A phenylalanine on a loop, flanked in sequence by an arginine and a methionine, is the landmark of this site, a surface that mixes hydrophobic patches with positive charges. The target is the ATPase component of a bacterial ABC-type branched-chain amino acid transport system.

Target sequence: MSENGENPGNGTPEGPDEAKQRRAEEALRDDPLIGEAIMTASGITKRFGGLVAVNAVDFTIPERAIVSLIGPNGAGKTTFFNMVSGLLGPTEGSFVFRGEDVTKKKAHERARMGIGRTFQNIRLFGTMSVVDNVLTGMHTRLRGRILGAILGLPGTRREEREALDRAEELLAFVGIRARQTFAKNLSYGDQRRLEIARALAGEPKLLLLDEPTAGMNPQETARLTQLIGRLRDEMNISILLIEHEMKVVMSISDRVTVLDHGEKISEGLPAEVREDPKVIEAYLGTAKTG

The binder is a 79-residue minibinder that meets the target with two helices.

Starting design: DEDDETEEEEEIMIEIMLMRLELVKAIAKILKNVKLSPKKAVKIKKMVEEIFDAIDDADITMKEFQKKLDELEEEAKKD

Co-folded model of the target and the binder:
């Protein structure tokens, strides 16, 4: 038994005891009881009549981490994702978000609590300006700004400038330069980035992205993948996303959870999940049927 | 089914965003065209707070929202 806290600070090869300690620390890092989790799902089940679409799934999103949810078509990914967002209520189980039970909270309530999202299909206000679309995401700022204006309070013009400045910051952050046009005139890729900017305007602590690279060429995919990494690093937010391309998953994810037939079959670091025999078999089964 | 249920909830989220911005625009228009006395401003603020609360709680339809906007404009124009 070795409990010394000594770390070799040089280039010395890792010894057996240090390897054992590192593996233990990695296991503890994946344990929802050890790290700070922004969201924990416990025993989440969803039934549609006789069909069990999601079955007793335990799931954790660590603070300031990118978690990817993957699996074959029909694995229950979208159903589970919709339950995290509050678009769909679970049949059994519970969700805890930032220490609060949100299991019965609707999607708009979860949004106010700090769970932002983009939609699978573009849901922009196409005939509104790019800036106005971002402003629709600013929950508290819009309310406070207009109430102050009604009362003639002295900080109202500053608050209006701050909201516009923030919208411009978010647009610059996501790489949109065409601010004076209608949202519908943006390219598909820029419309996706605008949806992200709008979601960020709500100042989320957890951002949900549903297949954000879908329909993109490799260059667009790489740019969006870099943006998602910057969201975690520069805005200190947690991210849950659904993805289908292993290349994207491997390049972006801190942690990967795999569903198959409504159940969690694997979870861990991207490299570990990629080599998991259960994951490989789940995807081979899909290839044989398709 | 699941798609219908989730589409309804997505529409609620989209409508909330739209109503919030439309309310802000309506108030901006009122303040551009009407000068509110301090007493009227307090009453208008209270009416607007109630509309925001209804929007945020998903307790208001688009038709009810438009009616509330009309009432708000009428109240602002009264002397």
């Amino acid at each position: 038994m070795s409990e010394n806290g000594e770390n070799p600070g040089n280039g010395t090869p890792e010894g057996p005891d240090e390897a054992k300690q590192r593996r233990a620390e990695e296991a503890l890092r994946d344990d929802p009881l050890i790290g700070e989790a922004i969201m924990t799902a416990s025993g989440i089940t969803k039934r549609f009549g006789g069909l069990v679409a999601v079955n007793a799934v335990d799931f954790t999103i660590p603070e300031r981490a990118i978690v990817s949810l993957i699996g074959p078509n029909g694995a229950g990914k979208t159903t589970f994702f919709n339950m995290v967002s509050g678009l769909l209520g679970p049949t059994e189980g519970s969700f805890v978000f930032r220490g609060e039970d949100v299991t019965k909270k609707k999607a708009h309530e979860r949004a106010r609590m700090g769970i932002g999202r983009t939609f699978q299909n573009i849901r922009l206000f196409g005939t509104m300006s790019v800036v106005d679309n971002v402003l629709t995401g600013m929950h508290t700022r819009l309310r406070g700004r207009i109430l102050g204006a009604i009362l003639g309070l002295p900080g109202t013009r500053r608050e209006e400038r701050e909201a516009l400045d923030r919208a411009e910051e978010l647009l610059a952050f996501v790489g949109i330069r065409a601010r004076q046009t209608f949202a519908k005139n943006l390219s598909y890729g820029d419309q996706r980035r605008l949806e992200i900017a709008r979601a960020l305007a709500g100042e989320p602590k957890l951002l949900l992205l549903d297949e954000p690279t879908a329909g993109m060429n490799p260059q667009e995919t790489a740019r969006l993948t870099q943006l998602i990494g910057r969201l975690r690093d520069e805005m200190n937010i947690s991210i849950l996303l659904i993805e289908h391309e292993m290349k994207v998953v491997m390049s972006i994810s801190d942690r990967v959870t795999v569903l198959d037939h409504g159940e969690k079959i694997s979870e861990g670091l991207p490299a570990e999940v990629r080599e998991d025999p259960k994951v490989i078999e789940a995807y081979l089964g899909t290839a044989k049927t398709g | 089914d699941e798609d219908d249920e989730t589409e309804e909830e997505e529409e609620i989220m989209i409508e909330i965003m739209l109503m919030r911005l439309e309310l802000v625009k309506a108030i901006a228009k009122i303040l551009k065209n009407v000068k509110l006395s301090p007493k009227k401003a307090v009453k208008i603020k209270k009416m607007v707070e109630e509309i925001f609360d209804a929007i945020d709680d998903a307790d208001i339809t688009m038709k009810e929202f438009q009616k509330k906007l009309d009432e708000l404009e009428e109240e602002a124009k009264k002397d």

All structures and changes in binding described here are predicted, and none is measured. Substitutions are always in the binder, and any residue numbered above 79 belongs to the target. Each candidate is built on, and compared with, the best sequence so far, called the working design.

The first candidate makes M13->Y and I14->M in helix 1. M13 lies against target A107, R117 and F119, and I14 against F119, R123 and F125. The pair is predicted to be beneficial, and both substitutions enter the working design. Y13 keeps the methionine's partners and adds H108 and A111, while M14 holds R123 and F125 but leaves F119. The broad ring plausibly fills this region better, although neither substitution is tested alone.

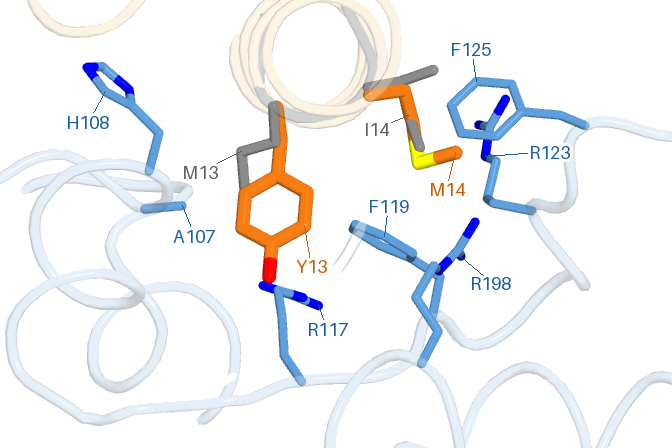
M13->Y and I14->M beside target H108, F119, R123 and F125, with old side chains gray, new ones orange and target residues blue. The close-ups each come from a single predicted structure, whose polar contacts are dashed; a bond that most other predictions lack is treated as absent in the text.

Next come M17->Y and L21->S. M17 touches target F125, T136 and R198, and L21, a turn along the helix, touches D132, L135 and T136. This candidate is a poorer predicted binder. Y17 retains the same partners, but S21 reaches only T136 and H139, and the salt bridge from binder K25 to D132 disappears. A small polar serine probably leaves bare the surface that leucine covers.

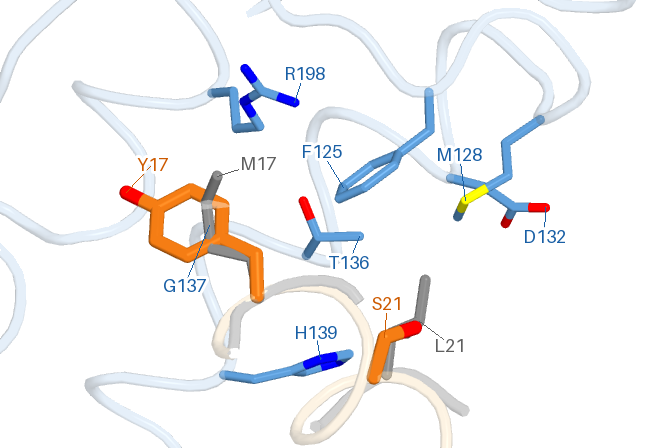
M17->Y and L21->S near target F125, D132, T136 and H139.

Consider Y13->E, I27->R and L31->M together. Y13 spans the patch from target A107 to F119, I27 meets I146 and I150, and L31 meets A149 and I150. The combination underperforms in silico. Salt bridges form from E13 to R117 and from R27 to E160, yet position 13 loses A111 and F119, and R27 leaves I150 and sits near the like-charged R145. New ion pairs apparently do not repay the lost hydrophobic contact.

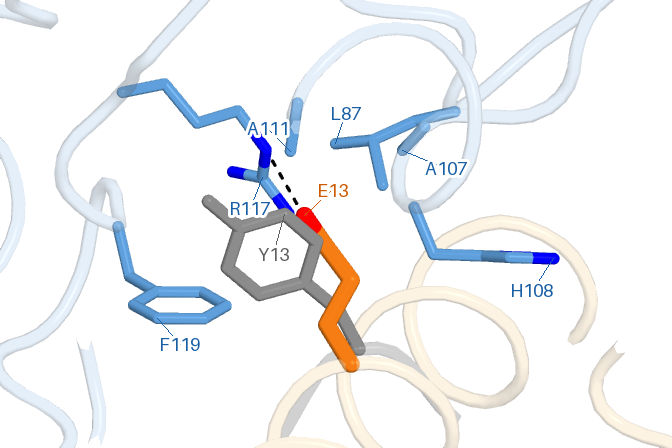
Y13->E among target A107, H108, A111, R117 and F119.

E9->D shortens a side chain that touches target L87 and pairs with K106, while F52->E replaces a helix 2 ring resting on R143 and I146. The result is expected to be a much weaker binder. D9 hardly reaches its partners, and E52 forms a salt bridge with R143 but gives up I146. Lost reach and lost nonpolar surface may both contribute.

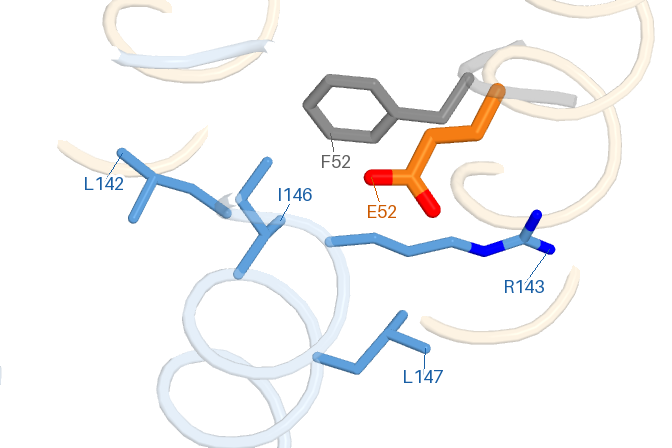
F52->E beside target R143, I146 and L147.

Another candidate combines D4->T, A28->E and V42->L. Neither D4 nor V42 has a lasting contact with the target, and A28 only grazes I146. It scores above the working design, and all three substitutions are carried forward. E28 makes a salt bridge with target R145, despite the nearby negative charge of E160. T4 remains free and L42 just brushes L151, so the new ion pair is the likeliest explanation, though it is not isolated.

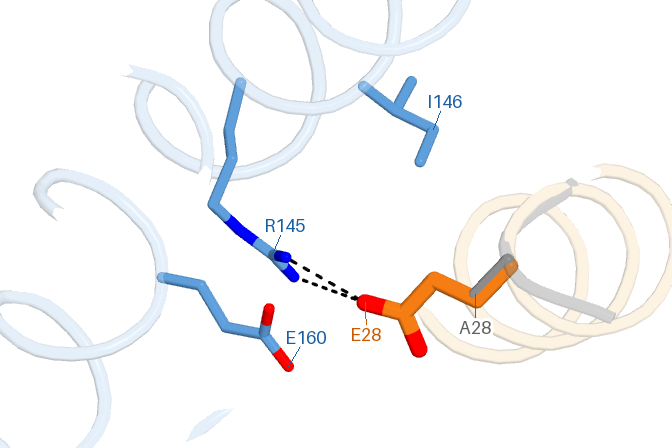
A28->E with target R145, I146 and E160.

Now take Y13->M, M14->Q and L21->M. In the new working design, Y13 covers its usual patch, M14 contacts target R123, F125 and R198, and L21 contacts D132, L135, T136 and L142. The set is predicted to be deleterious. M13 loses A111 and R117, Q14 hydrogen-bonds to the backbone of R123 but leaves R198, and M21 trades D132 and L142 for M128. This fits a preference for tyrosine at 13, but any of the three could be responsible.

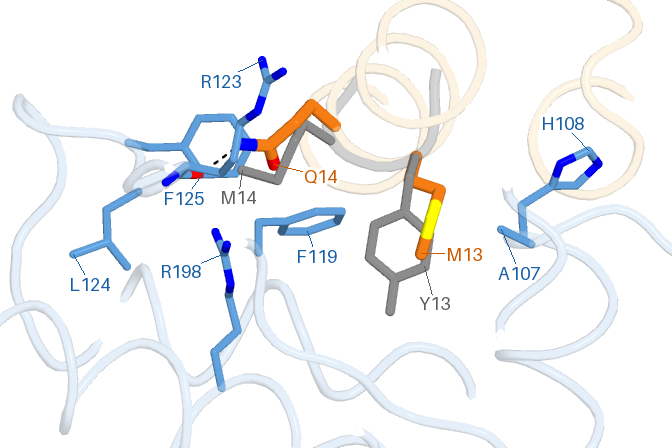
Y13->M and M14->Q near target H108, F119, R123 and F125.

I44->L, F52->Y and A58->Q alter helix 2 and the loop after it. I44 leans on target I150, F52 lies on R143 and I146, and A58 skims H108. This candidate scores below the working design. Q58 makes fuller contact with H108, but L44 nearly lets go of I150 and Y52 loses I146. Even conservative substitutions seem able to loosen the fit against this hydrophobic target helix.

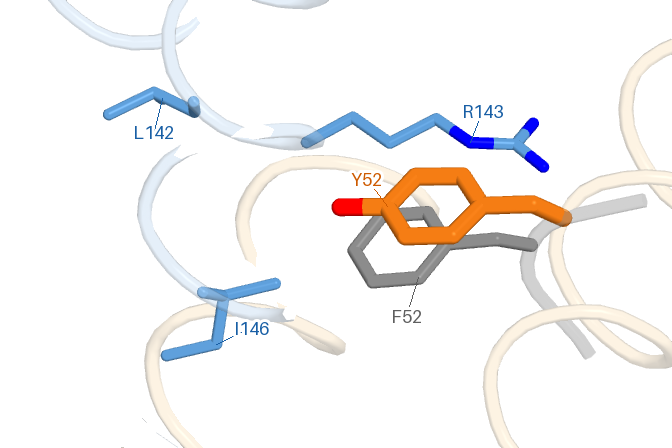
F52->Y beside target L142, R143 and I146.

M14->Q is then paired with I44->V, changing the methionine against target R123, F125 and R198 and the isoleucine against I150. A weaker binder is expected. V44 still reaches I150, whereas Q14 again exchanges R198 for a hydrogen bond to the R123 backbone, and binder E11 loses its salt bridge with R123. Burying an amide means stripping away its water, a cost the hydrogen bond may not cover.

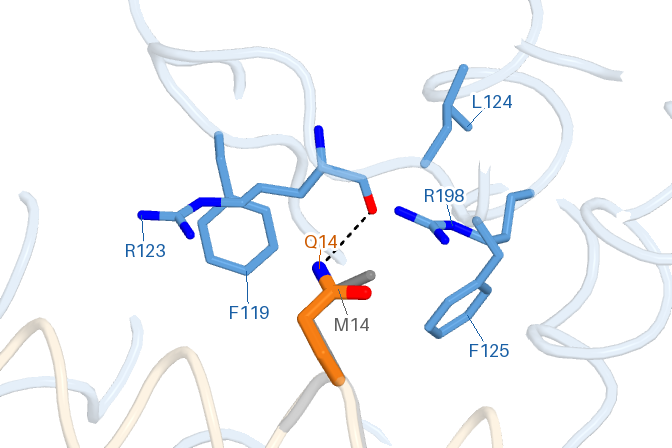
M14->Q among target R123, F125 and R198.

The same M14->Q, at the methionine beside target F125, also comes with D57->N, at an aspartate in only slight contact with H108. The candidate underperforms the working design in silico. Q14 repeats its backbone hydrogen bond and its loss of R198, and N57 has no stable partner. Because position 57 is peripheral, suspicion falls mainly on the glutamine.

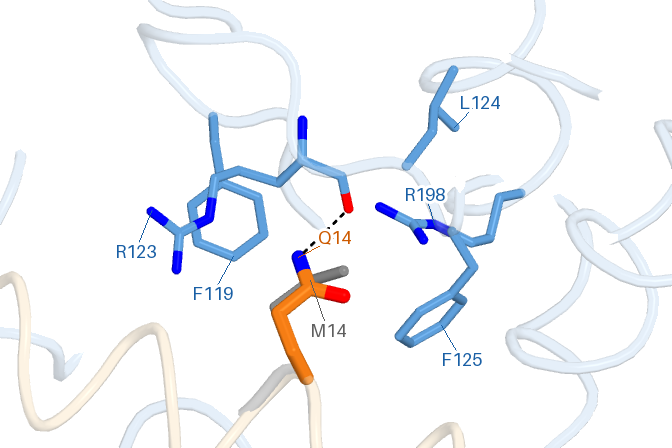
M14->Q with target F119, R123, L124, F125 and R198.

M14->Q with M17->P replaces both methionines that share target F125 and R198. This is a far poorer predicted binder. Q14 keeps only R123, P17 keeps only T136, and neighboring binder residues E10, E11 and Y13 lose contacts too. Proline lacks the backbone NH that a helix needs, so it may disturb helix 1 as well as uncover F125.

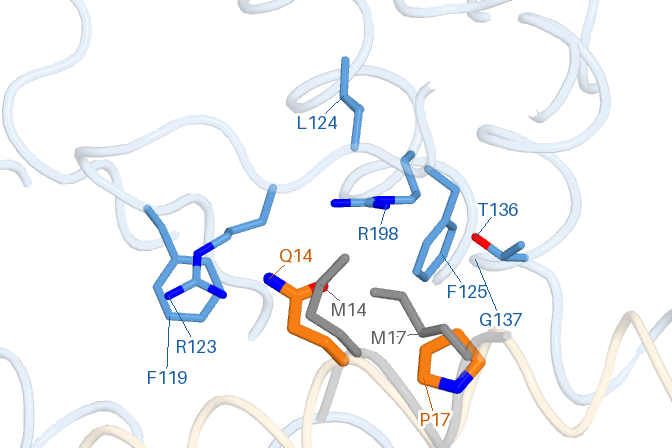
M14->Q and M17->P near target R123, F125, T136 and R198.

A related candidate makes M14->Q and M17->P at those methionines, plus L21->M at the leucine against target D132, L135, T136 and L142. It scores below the working design, though less dramatically. M21 contacts M128, L135, T136 and L142, Q14 contacts F119 and R123, and P17 reaches F125 as well as T136. Keeping F125 covered might soften the penalty, but neither position 14 nor 17 reaches R198.

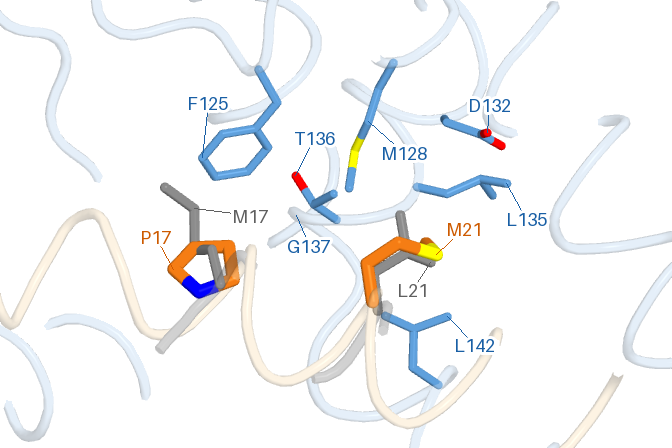
L21->M and M17->P beside target F125, M128, L135 and T136.

E2->D, Y13->P and E49->K are spread across the binder. E2 touches target F48, T79 and L88 and hydrogen-bonds to that threonine, Y13 occupies the patch around A107 and F119, and E49 lies along L147. Together they are predicted to be strongly deleterious. D2 loses its hold, P13 keeps only a trace of contact with F119, and K49 brings positive charge near R143. Each is a plausible liability, and their shares cannot be separated.

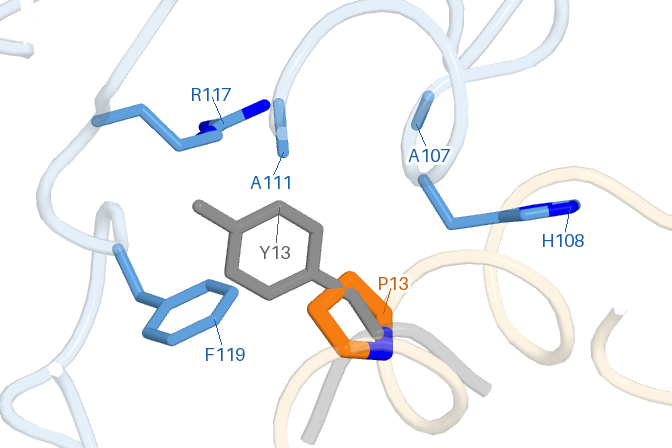
Y13->P among target A107, H108, A111, R117 and F119.

M14->Y and D53->W put aromatic rings where methionine meets target R123, F125 and R198 and where aspartate pairs with R143. The candidate is expected to be a weaker binder. Y14 keeps those partners and adds F119, but binder Y13 loses A111, and W53 scarcely meets R143. The missing salt bridge is a likely cost, and the larger residue at 14 may also displace its neighbors.

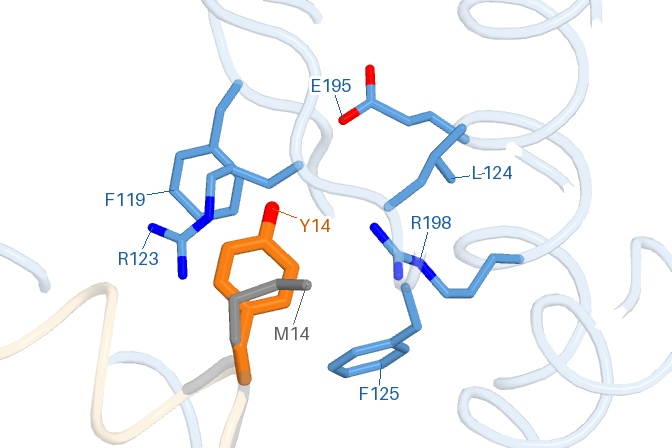
M14->Y with target F119, R123, F125 and R198.

E5->D, M17->A and I44->F change a glutamate on target L88, the methionine on F125, T136 and R198, and the isoleucine on I150. The outcome is a poorer predicted binder. F44 still meets I150, but D5 falls away from L88 and A17 retains only T136. The shortened side chains probably cannot span the gap to their former partners.

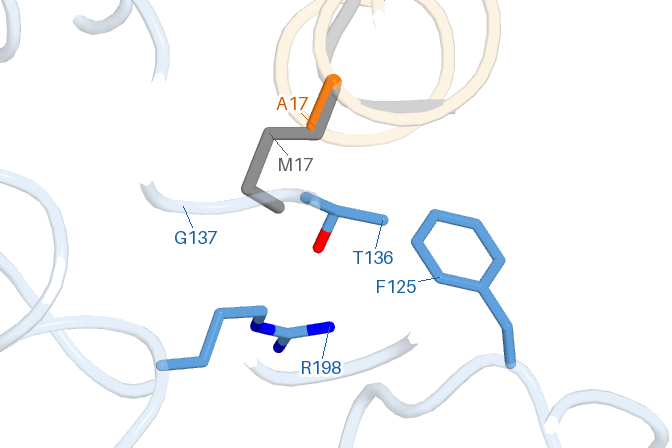
M17->A near target F125, T136 and R198.

The best design overall is therefore the fifth candidate, carrying D4->T, M13->Y, I14->M, A28->E and V42->L. It is a far better predicted binder than the starting design, and its interface is modelled with confidence.

Final design: DEDTETEEEEEIYMEIMLMRLELVKAIEKILKNVKLSPKKALKIKKMVEEIFDAIDDADITMKEFQKKLDELEEEAKKD

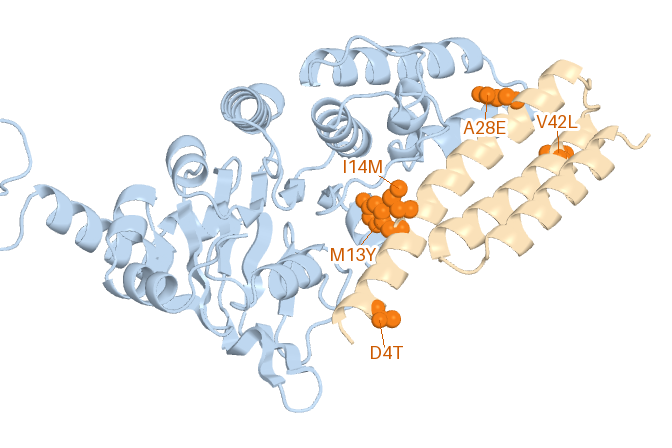
The final complex, with the target pale blue, the binder pale orange and side chains that differ from the start as orange spheres.

What does this target want? Since the substitutions come in groups, preferences at single positions are inferences. On binder helix 1, the predictions favor a large, mostly nonpolar center: tyrosine at 13 between target H108 and F119, methionines at 14 and 17 over F125 and R198, and leucine at 21 against L135 and T136. Binder I27, L31, I44, V48 and F52 supply a second hydrophobic surface for the target helix running from I146 to I150.

Around these surfaces, the predictions favor acidic side chains that reach the target's positive charges: binder E9 to K106, E10 and E11 to R123, E28 to R145, and D53 and D56 to R143. They disfavor candidates that shorten the glutamates at 2, 5 or 9, put proline in helix 1, place positive charge beside target R143 or R145, or trade a well-fitted hydrophobic side chain for a small or polar one, even when the trade brings a hydrogen bond or salt bridge.